The target is a MarR family winged helix-turn-helix transcriptional regulator from Phyllobacteriaceae.

Target sequence: MTVLDPAPSSSAVTPQRDTGVGFLPEKFDLALEAIAFVKAFRKQLLIEFEFAGLALTPAEARVLIILGQNEGLSQAQLAHILSCQPMTLVGILDRLEAADRVVRKRNEVDRRVKCIYLEPRGKALVPRVEAIVSALCNNAEQGVGEQHIELMRSGLSHMTGNLASPPSI

Starting nanobody, numbered sequentially from its first residue: EVQLVESGGGLVQPGGSLRLSCAASGGTSSYNLMGWFRQAPGKEREFVAAIFLGADYDAYADSVKGRFTISADNSKNTAYLQMNSLKPEDTAVYYCAKSSGRGTIDWGQGTLVTVSS

Every structure and every binding outcome described here is computed; none has been measured.

The first mutant combines two edits, G35P at the end of the binder's CDR1 and S99D in its CDR3. It was evaluated for its effect on binding to the target, and the predicted call is unfavorable. In the working design, Gly35 sits lightly against the target's Phe51, while Ser99 hydrogen-bonds to the target's Glu48 and rests on Phe51. The model gives no dependable placement for either Pro35 or Asp99. Asp99 would bring a negative charge toward the acidic Glu48, which may contribute, but the two edits cannot be separated here. The working design stays as it was.

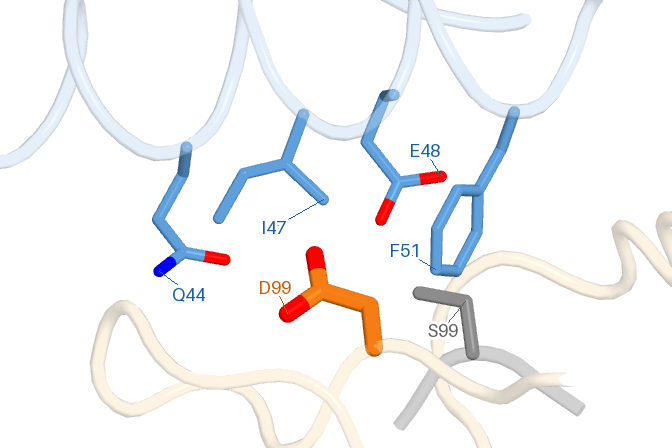
Close-up of S99D near target residues Gln44, Ile47, Glu48 and Phe51, with the old side chain in gray, the new one in orange and the target's residues in blue. The close-ups each come from a single predicted structure, whose polar contacts are dashed; the text counts only contacts that most of the models share.

The next mutant carries Y31F, in the middle of CDR1. With Y31F, the binder likely ranks above the working design. Tyr31 hydrogen-bonds to the target's Glu48 and lies against Glu48, Ala135 and Leu136. Phe31 gives up that hydrogen bond, keeps all three packing contacts and adds one with Asn139. The likely reason is that this spot rewards the aromatic ring more than the hydroxyl, since the ring's contacts survive intact. Y31F is carried forward.

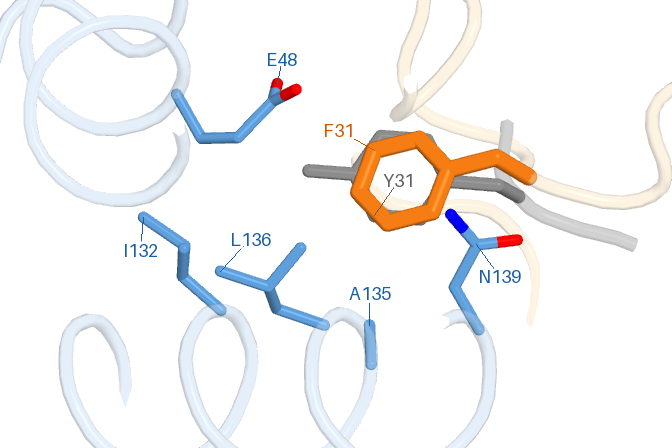
Close-up of Y31F with target residues Glu48, Ile132, Ala135, Leu136 and Asn139.

Y57F changes a CDR2 residue that faces the target's helix around Arg128. The modeled complex suggests that this edit, versus the working design, tightens binding to the target. Tyr57 packs against the target's Pro127, Arg128 and Ala131. Phe57 keeps Arg128 and Ala131, drops Pro127, and picks up Ala52 and Ile132. Losing the polar hydroxyl probably suits this more nonpolar set of neighbors. Elsewhere, the backbone of the binder's Gly101 gains a hydrogen bond to Gln44, while Phe31 loses its packing on Asn139. Y57F joins the working design.

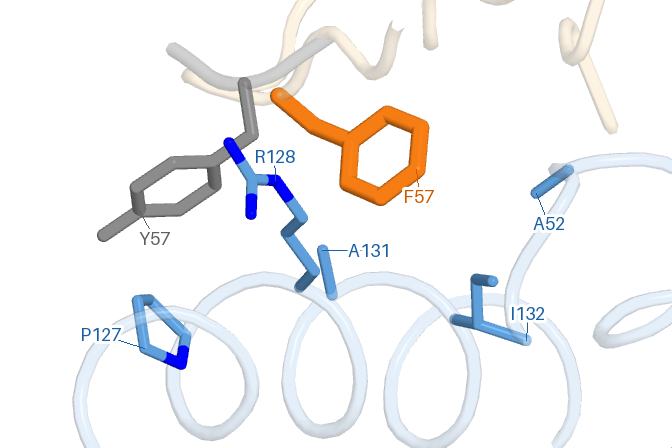
Close-up of Y57F with target residues Ala52, Pro127, Arg128, Ala131 and Ile132.

One position along in CDR2, the next mutant has D58W. The comment attached to this edit: it seems to hurt predicted binding. Asp58 holds the target's Arg128 through a hydrogen bond from its backbone. With Trp58 that bond is gone, and only a light touch on Arg128 remains. Phe31 regains its packing on Asn139, which evidently does not compensate. A plausible reading is that the large, uncharged indole fits poorly where a small acidic residue sat beside an arginine. The working design keeps Asp58.

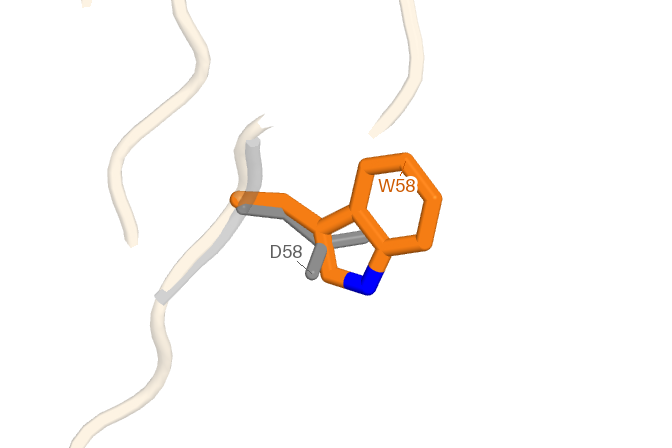
Close-up of D58W, where no target residue is close enough to be drawn.

S99A removes only a hydroxyl from CDR3. Due to this edit, the interaction is predicted to be undermined, and by a large margin. Ser99 hydrogen-bonds to the target's Glu48 and packs against Phe51. Alanine is about the same size and could still meet Phe51, but it has no side-chain group to hydrogen-bond with Glu48. That lost polarity is the likeliest cause, although the model places Ala99 without confidence, so its new contacts cannot be read. Ser99 stays in the working design.

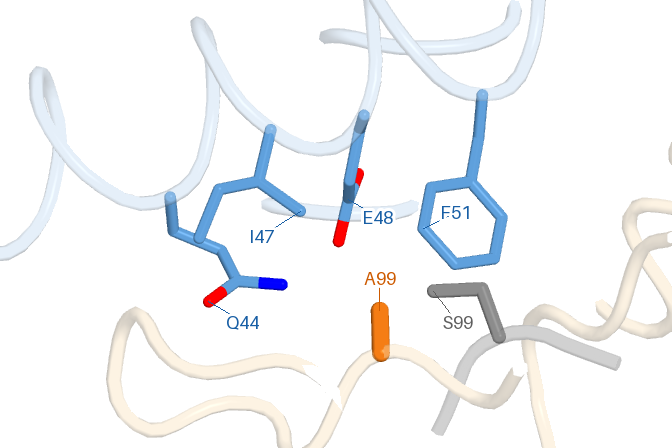
Close-up of S99A with target residues Gln44, Ile47, Glu48 and Phe51.

Two neighboring CDR2 edits, F57I and D58E, come together in the next mutant. On the target, the pair is a probable impairment, and a large one. Phe57 packs on the target's Ala52, Arg128, Ala131 and Ile132, and Asp58 gives its backbone hydrogen bond to Arg128. Neither Ile57 nor Glu58 receives a trustworthy position in the model. Isoleucine is nonpolar but lacks an aromatic ring, whereas glutamate keeps aspartate's charge, so suspicion leans toward F57I; this mutant alone cannot settle it. Neither edit is kept.

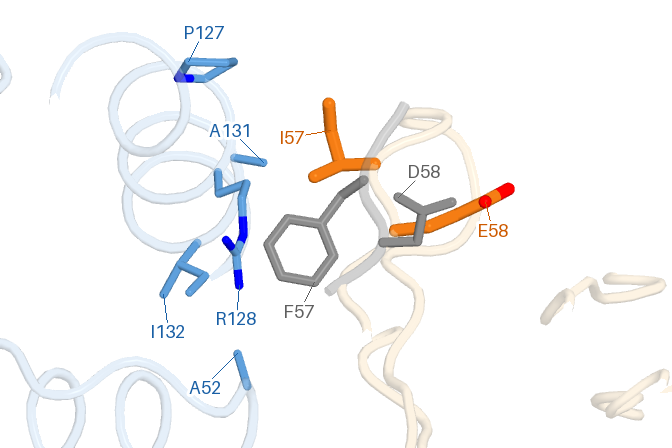
Close-up of F57I and D58E with target residues Ala52, Pro127, Arg128, Ala131 and Ile132.

R102K swaps one basic side chain for another in CDR3. It was evaluated for its effect on binding to the target, and the predicted call is neutral. Arg102 makes only slight contact with the target's Gln44, Asn139 and Gln142. Lys102 is equally loosely engaged, with Gln44, Glu48 and Asn139. The positive charge is preserved and little contact was at stake, which probably explains the even result. The working design retains Arg102.

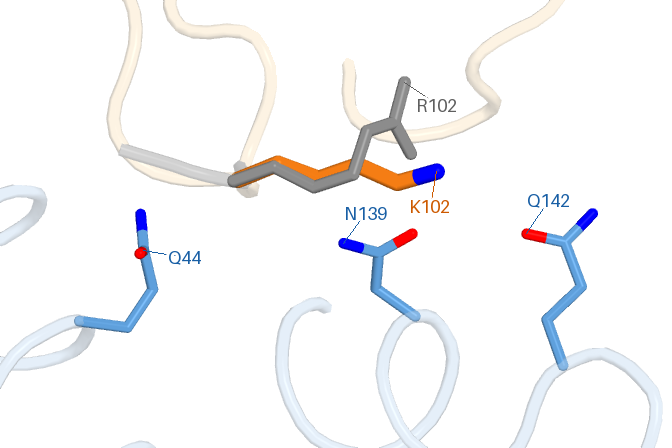
Close-up of R102K with target residues Gln44, Asn139 and Gln142.

G35D returns to the end of CDR1, this time as a single edit. With it, the binder likely ranks far below the working design. Gly35 makes slight contact with the target's Phe51, and the model cannot place Asp35 reliably. The probable problem is a larger, charged side chain entering a position that has no side chain at all and lies close to an aromatic, nonpolar residue. Gly35 remains.

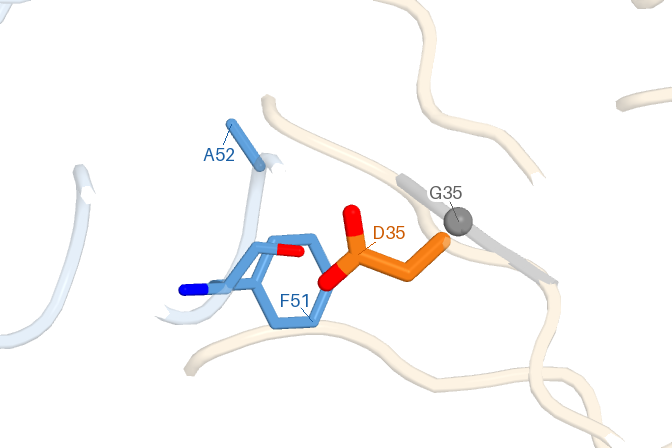
Close-up of G35D, laid onto the earlier design's pose, with target residues Phe51 and Ala52.

G101R puts a long basic side chain into CDR3. The modeled complex suggests that this edit, versus the working design, loosens binding to the target considerably. Gly101 contributes through its backbone, which hydrogen-bonds to the target's Gln44 and Asn139. Arg101 has no dependable placement, so neither bond can be counted on. The size of arginine is the likely obstacle where a residue without a side chain sits close to the target. Gly101 stays.

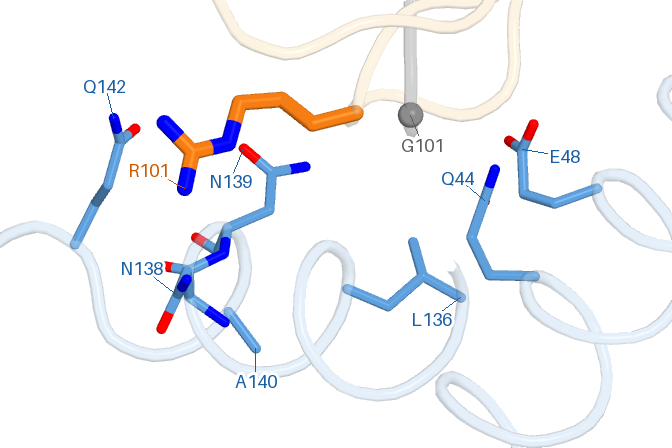
Close-up of G101R, laid onto the earlier design's pose, with target residues Gln44, Glu48, Leu136, Asn138, Asn139, Ala140 and Gln142.

The next mutant pairs G35R in CDR1 with A59P in CDR2. The comment attached to the pair: it seems to hurt predicted binding badly. Gly35 grazes the target's Phe51, and Ala59 grazes Ala52 and Arg128. Neither Arg35 nor Pro59 is positioned with any certainty. Arginine's bulk and charge would plausibly be as unwelcome beside Phe51 as aspartate's, but A59P could share the blame, and nothing here isolates it. The working design is unchanged.

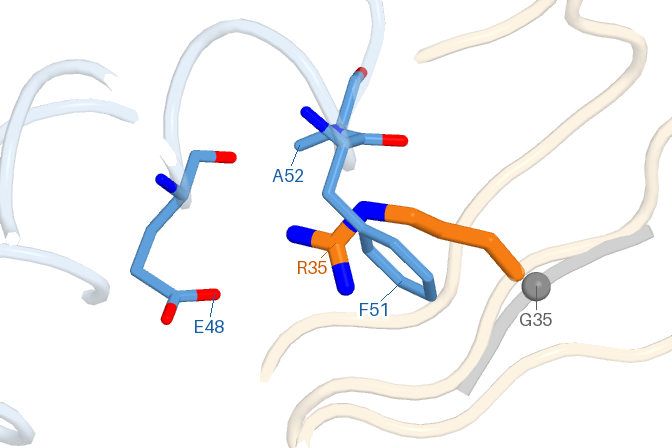
Close-up of G35R, laid onto the earlier design's pose, with target residues Glu48, Phe51 and Ala52.

G101S tests a much smaller side chain than arginine at the same CDR3 position. Due to this edit, the interaction is predicted to be undermined, again by a large margin. The backbone hydrogen bonds from Gly101 to the target's Gln44 and Asn139 are no longer seen with confidence, and Ser101 has no clear location. Even a small polar side chain may therefore take up room that this contact needs. Gly101 is kept.

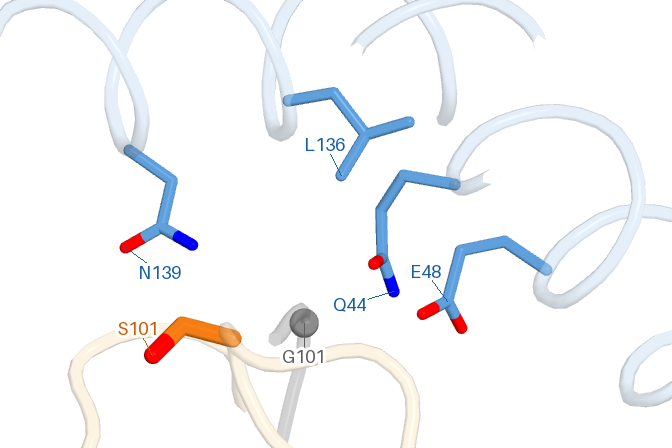
Close-up of G101S, laid onto the earlier design's pose, with target residues Gln44, Glu48, Leu136 and Asn139.

G103P lies two residues further along CDR3. On the target it is a probable improvement. Gly103 hydrogen-bonds to the target's Gln44 through its backbone; Pro103 has only light contact with Gln44 and Ile47. Around it, the backbone of Arg102 takes up a hydrogen bond to Gln44, Phe31 packs on Asn139 and Phe47 on Phe51. In exchange, Gly101 loses its bond to Gln44 and Ala50 its packing on Ala52. With contacts both won and lost, the gain is not clearly explained. G103P enters the working design.

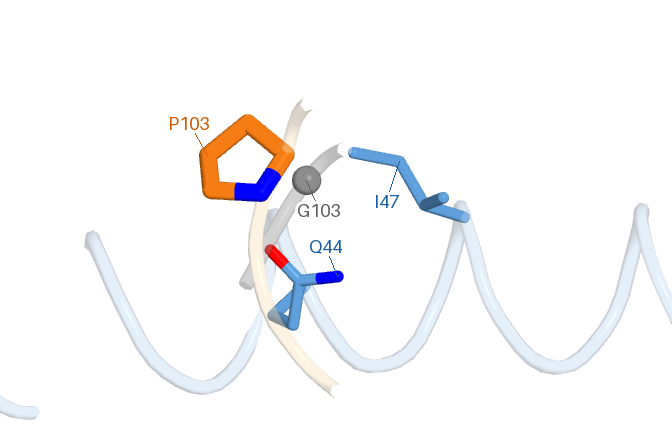
Close-up of G103P with target residues Gln44 and Ile47.

Two CDR2 edits, F52L and A55Y, are made together. The pair was evaluated for its effect on binding to the target, and the predicted call is favorable. Phe52 packs on the target's Ile132 and Ala135; Leu52 keeps both and adds Ala131. Ala55 has no steady contact, whereas Tyr55 packs on Ala131, Ser134 and Ala135 and hydrogen-bonds to Asn138. Ser30 also trades a side-chain hydrogen bond to Gln142 for a backbone one. Tyr55 brings more new contact, perhaps because it offers both an aromatic ring and a hydroxyl, but the edits' shares remain unknown. Both are carried forward.

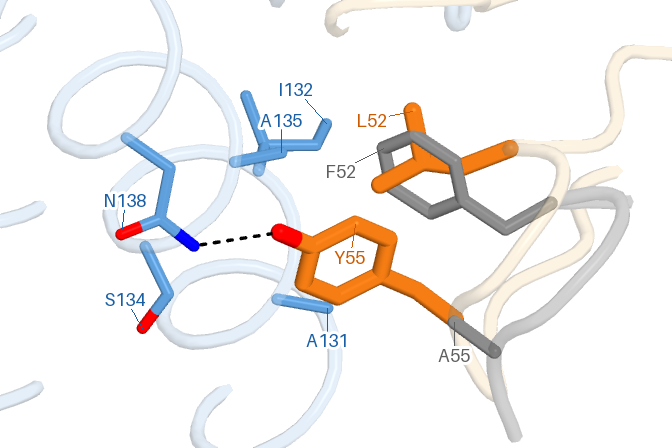
Close-up of F52L and A55Y with target residues Ala131, Ile132, Ser134, Ala135 and Asn138.

G101S is tried again, now in the changed surroundings. With it, the binder likely ranks below the working design. Gly101 here only brushes the target's Gln44, Glu48, Leu136 and Asn139, while Ser101 forms a hydrogen bond to Asn139. Ser30 also gains one to Asn139 but loses its backbone bond to Gln142, and Phe47 no longer packs on Phe51. The added polar contact probably does not repay those losses. Gly101 stays in place.

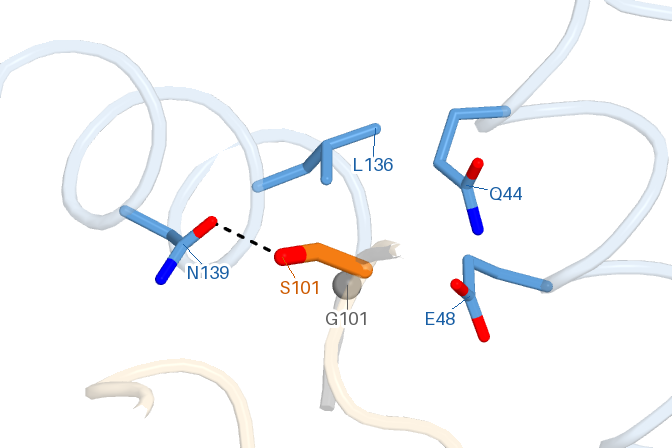
Close-up of G101S in the later design, with target residues Gln44, Glu48, Leu136 and Asn139.

S29D places an acidic residue early in CDR1. The modeled complex suggests that this edit, versus the working design, does not change binding to the target. Ser29 hydrogen-bonds to the target's Asn139; Asp29 packs against it instead. Nearby, Ser30 gains hydrogen bonds to Asn139 from both backbone and side chain, and Phe31 gains one from its backbone. Asn139 is polar and uncharged, so it may accommodate either side chain, though the extra bonds bring no predicted benefit. Ser29 is retained.

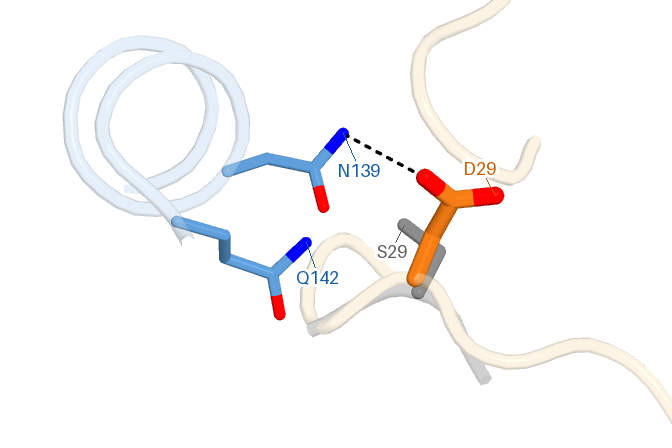
Close-up of S29D with target residues Asn139 and Gln142.

D58E, seen earlier alongside F57I, now stands alone. The comment attached to this edit: it seems not to matter for predicted binding. Asp58 and Glu58 both make the backbone hydrogen bond to the target's Arg128, and they carry the same charge, which likely accounts for the tie. Ser30 loses its backbone bond to Gln142 without visible cost. The working design keeps Asp58.

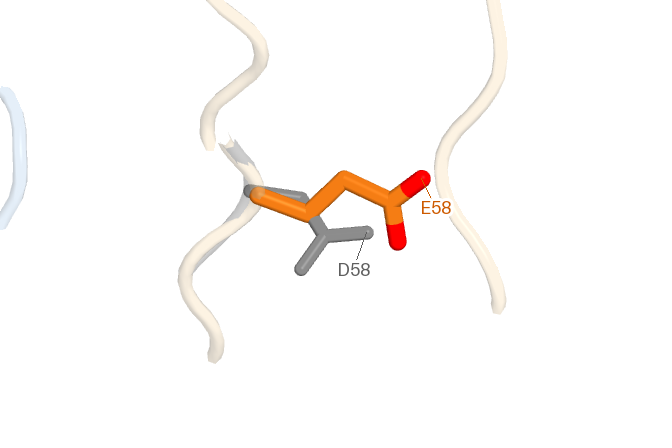
Close-up of D58E, where no target residue is close enough to be drawn.

F31Y restores the original CDR1 tyrosine within the evolved binder. Due to this edit, the interaction is predicted to be undisturbed. Phe31 packs on the target's Glu48, Ala135, Leu136 and Asn139; Tyr31 keeps all four and regains the hydrogen bond to Glu48, while Ser30 loses its backbone bond to Gln142. The shared aromatic ring probably does most of the work, with the hydroxyl adding little in this setting. Phe31 stays.

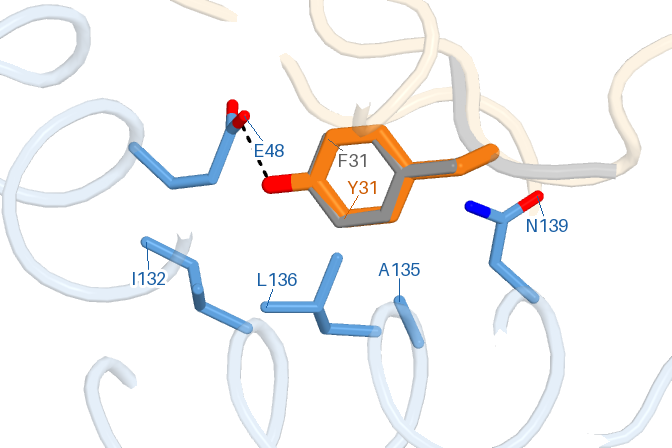
Close-up of F31Y with target residues Glu48, Ile132, Ala135, Leu136 and Asn139.

T104N changes a residue near the end of CDR3. On the target it is a probable wash. Neither Thr104 nor Asn104 has a steady contact with the target, so exchanging one uncharged polar side chain for another has little to disturb. The working design keeps Thr104.

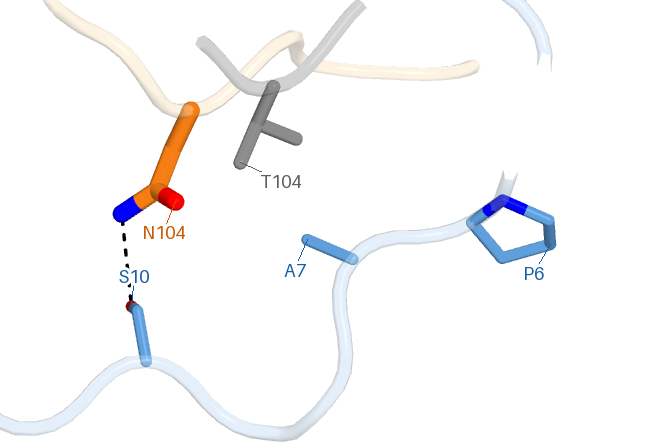
Close-up of T104N with target residues Pro6, Ala7 and Ser10.

The best design overall is the mutant carrying Y31F, F52L, A55Y, Y57F and G103P, predicted to bind far better than the starting nanobody.

Final sequence: EVQLVESGGGLVQPGGSLRLSCAASGGTSSFNLMGWFRQAPGKEREFVAAILLGYDFDAYADSVKGRFTISADNSKNTAYLQMNSLKPEDTAVYYCAKSSGRPTIDWGQGTLVTVSS

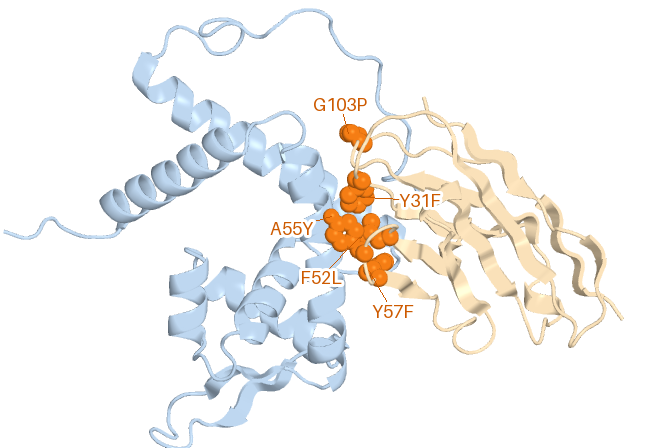
The whole final complex, with the target in pale blue, the binder in pale orange and the side chains that differ from the start shown as orange spheres.

The predictions favor a binder that lays nonpolar and aromatic side chains along the target's Phe51, Ala52, Ala131, Ile132 and Ala135, with a few well-placed polar contacts around them. Position 31 wants an aromatic ring: phenylalanine is favored early, and tyrosine does equally well later. Position 57 favors phenylalanine over tyrosine, and isoleucine is suspect, since its partner D58E proves harmless alone in the later design. Leucine at 52 and tyrosine at 55 are favored as a pair, reaching Ala131, Ala135 and Asn138.

Serine at 99 looks essential, because even alanine is heavily penalized. Position 58 wants a short or medium acidic residue beside Arg128, not tryptophan. Glycine is favored at 35, where aspartate alone fails and proline and arginine fail in combinations, and at 101, where arginine and serine both cost binding. Proline is favored at 103, for reasons the contacts leave open.

Positions 29, 102 and 104 tolerate the similar or small changes tried, so they offer room for other needs. Leu33, Phe37, Phe47, Ala97 and Ile105 also meet Phe51 in the final model, but no edit tests them; keeping them nonpolar is the cautious choice. What to avoid is bulk or charge at the two glycines, and the loss of the hydroxyl that faces Glu48 from position 99.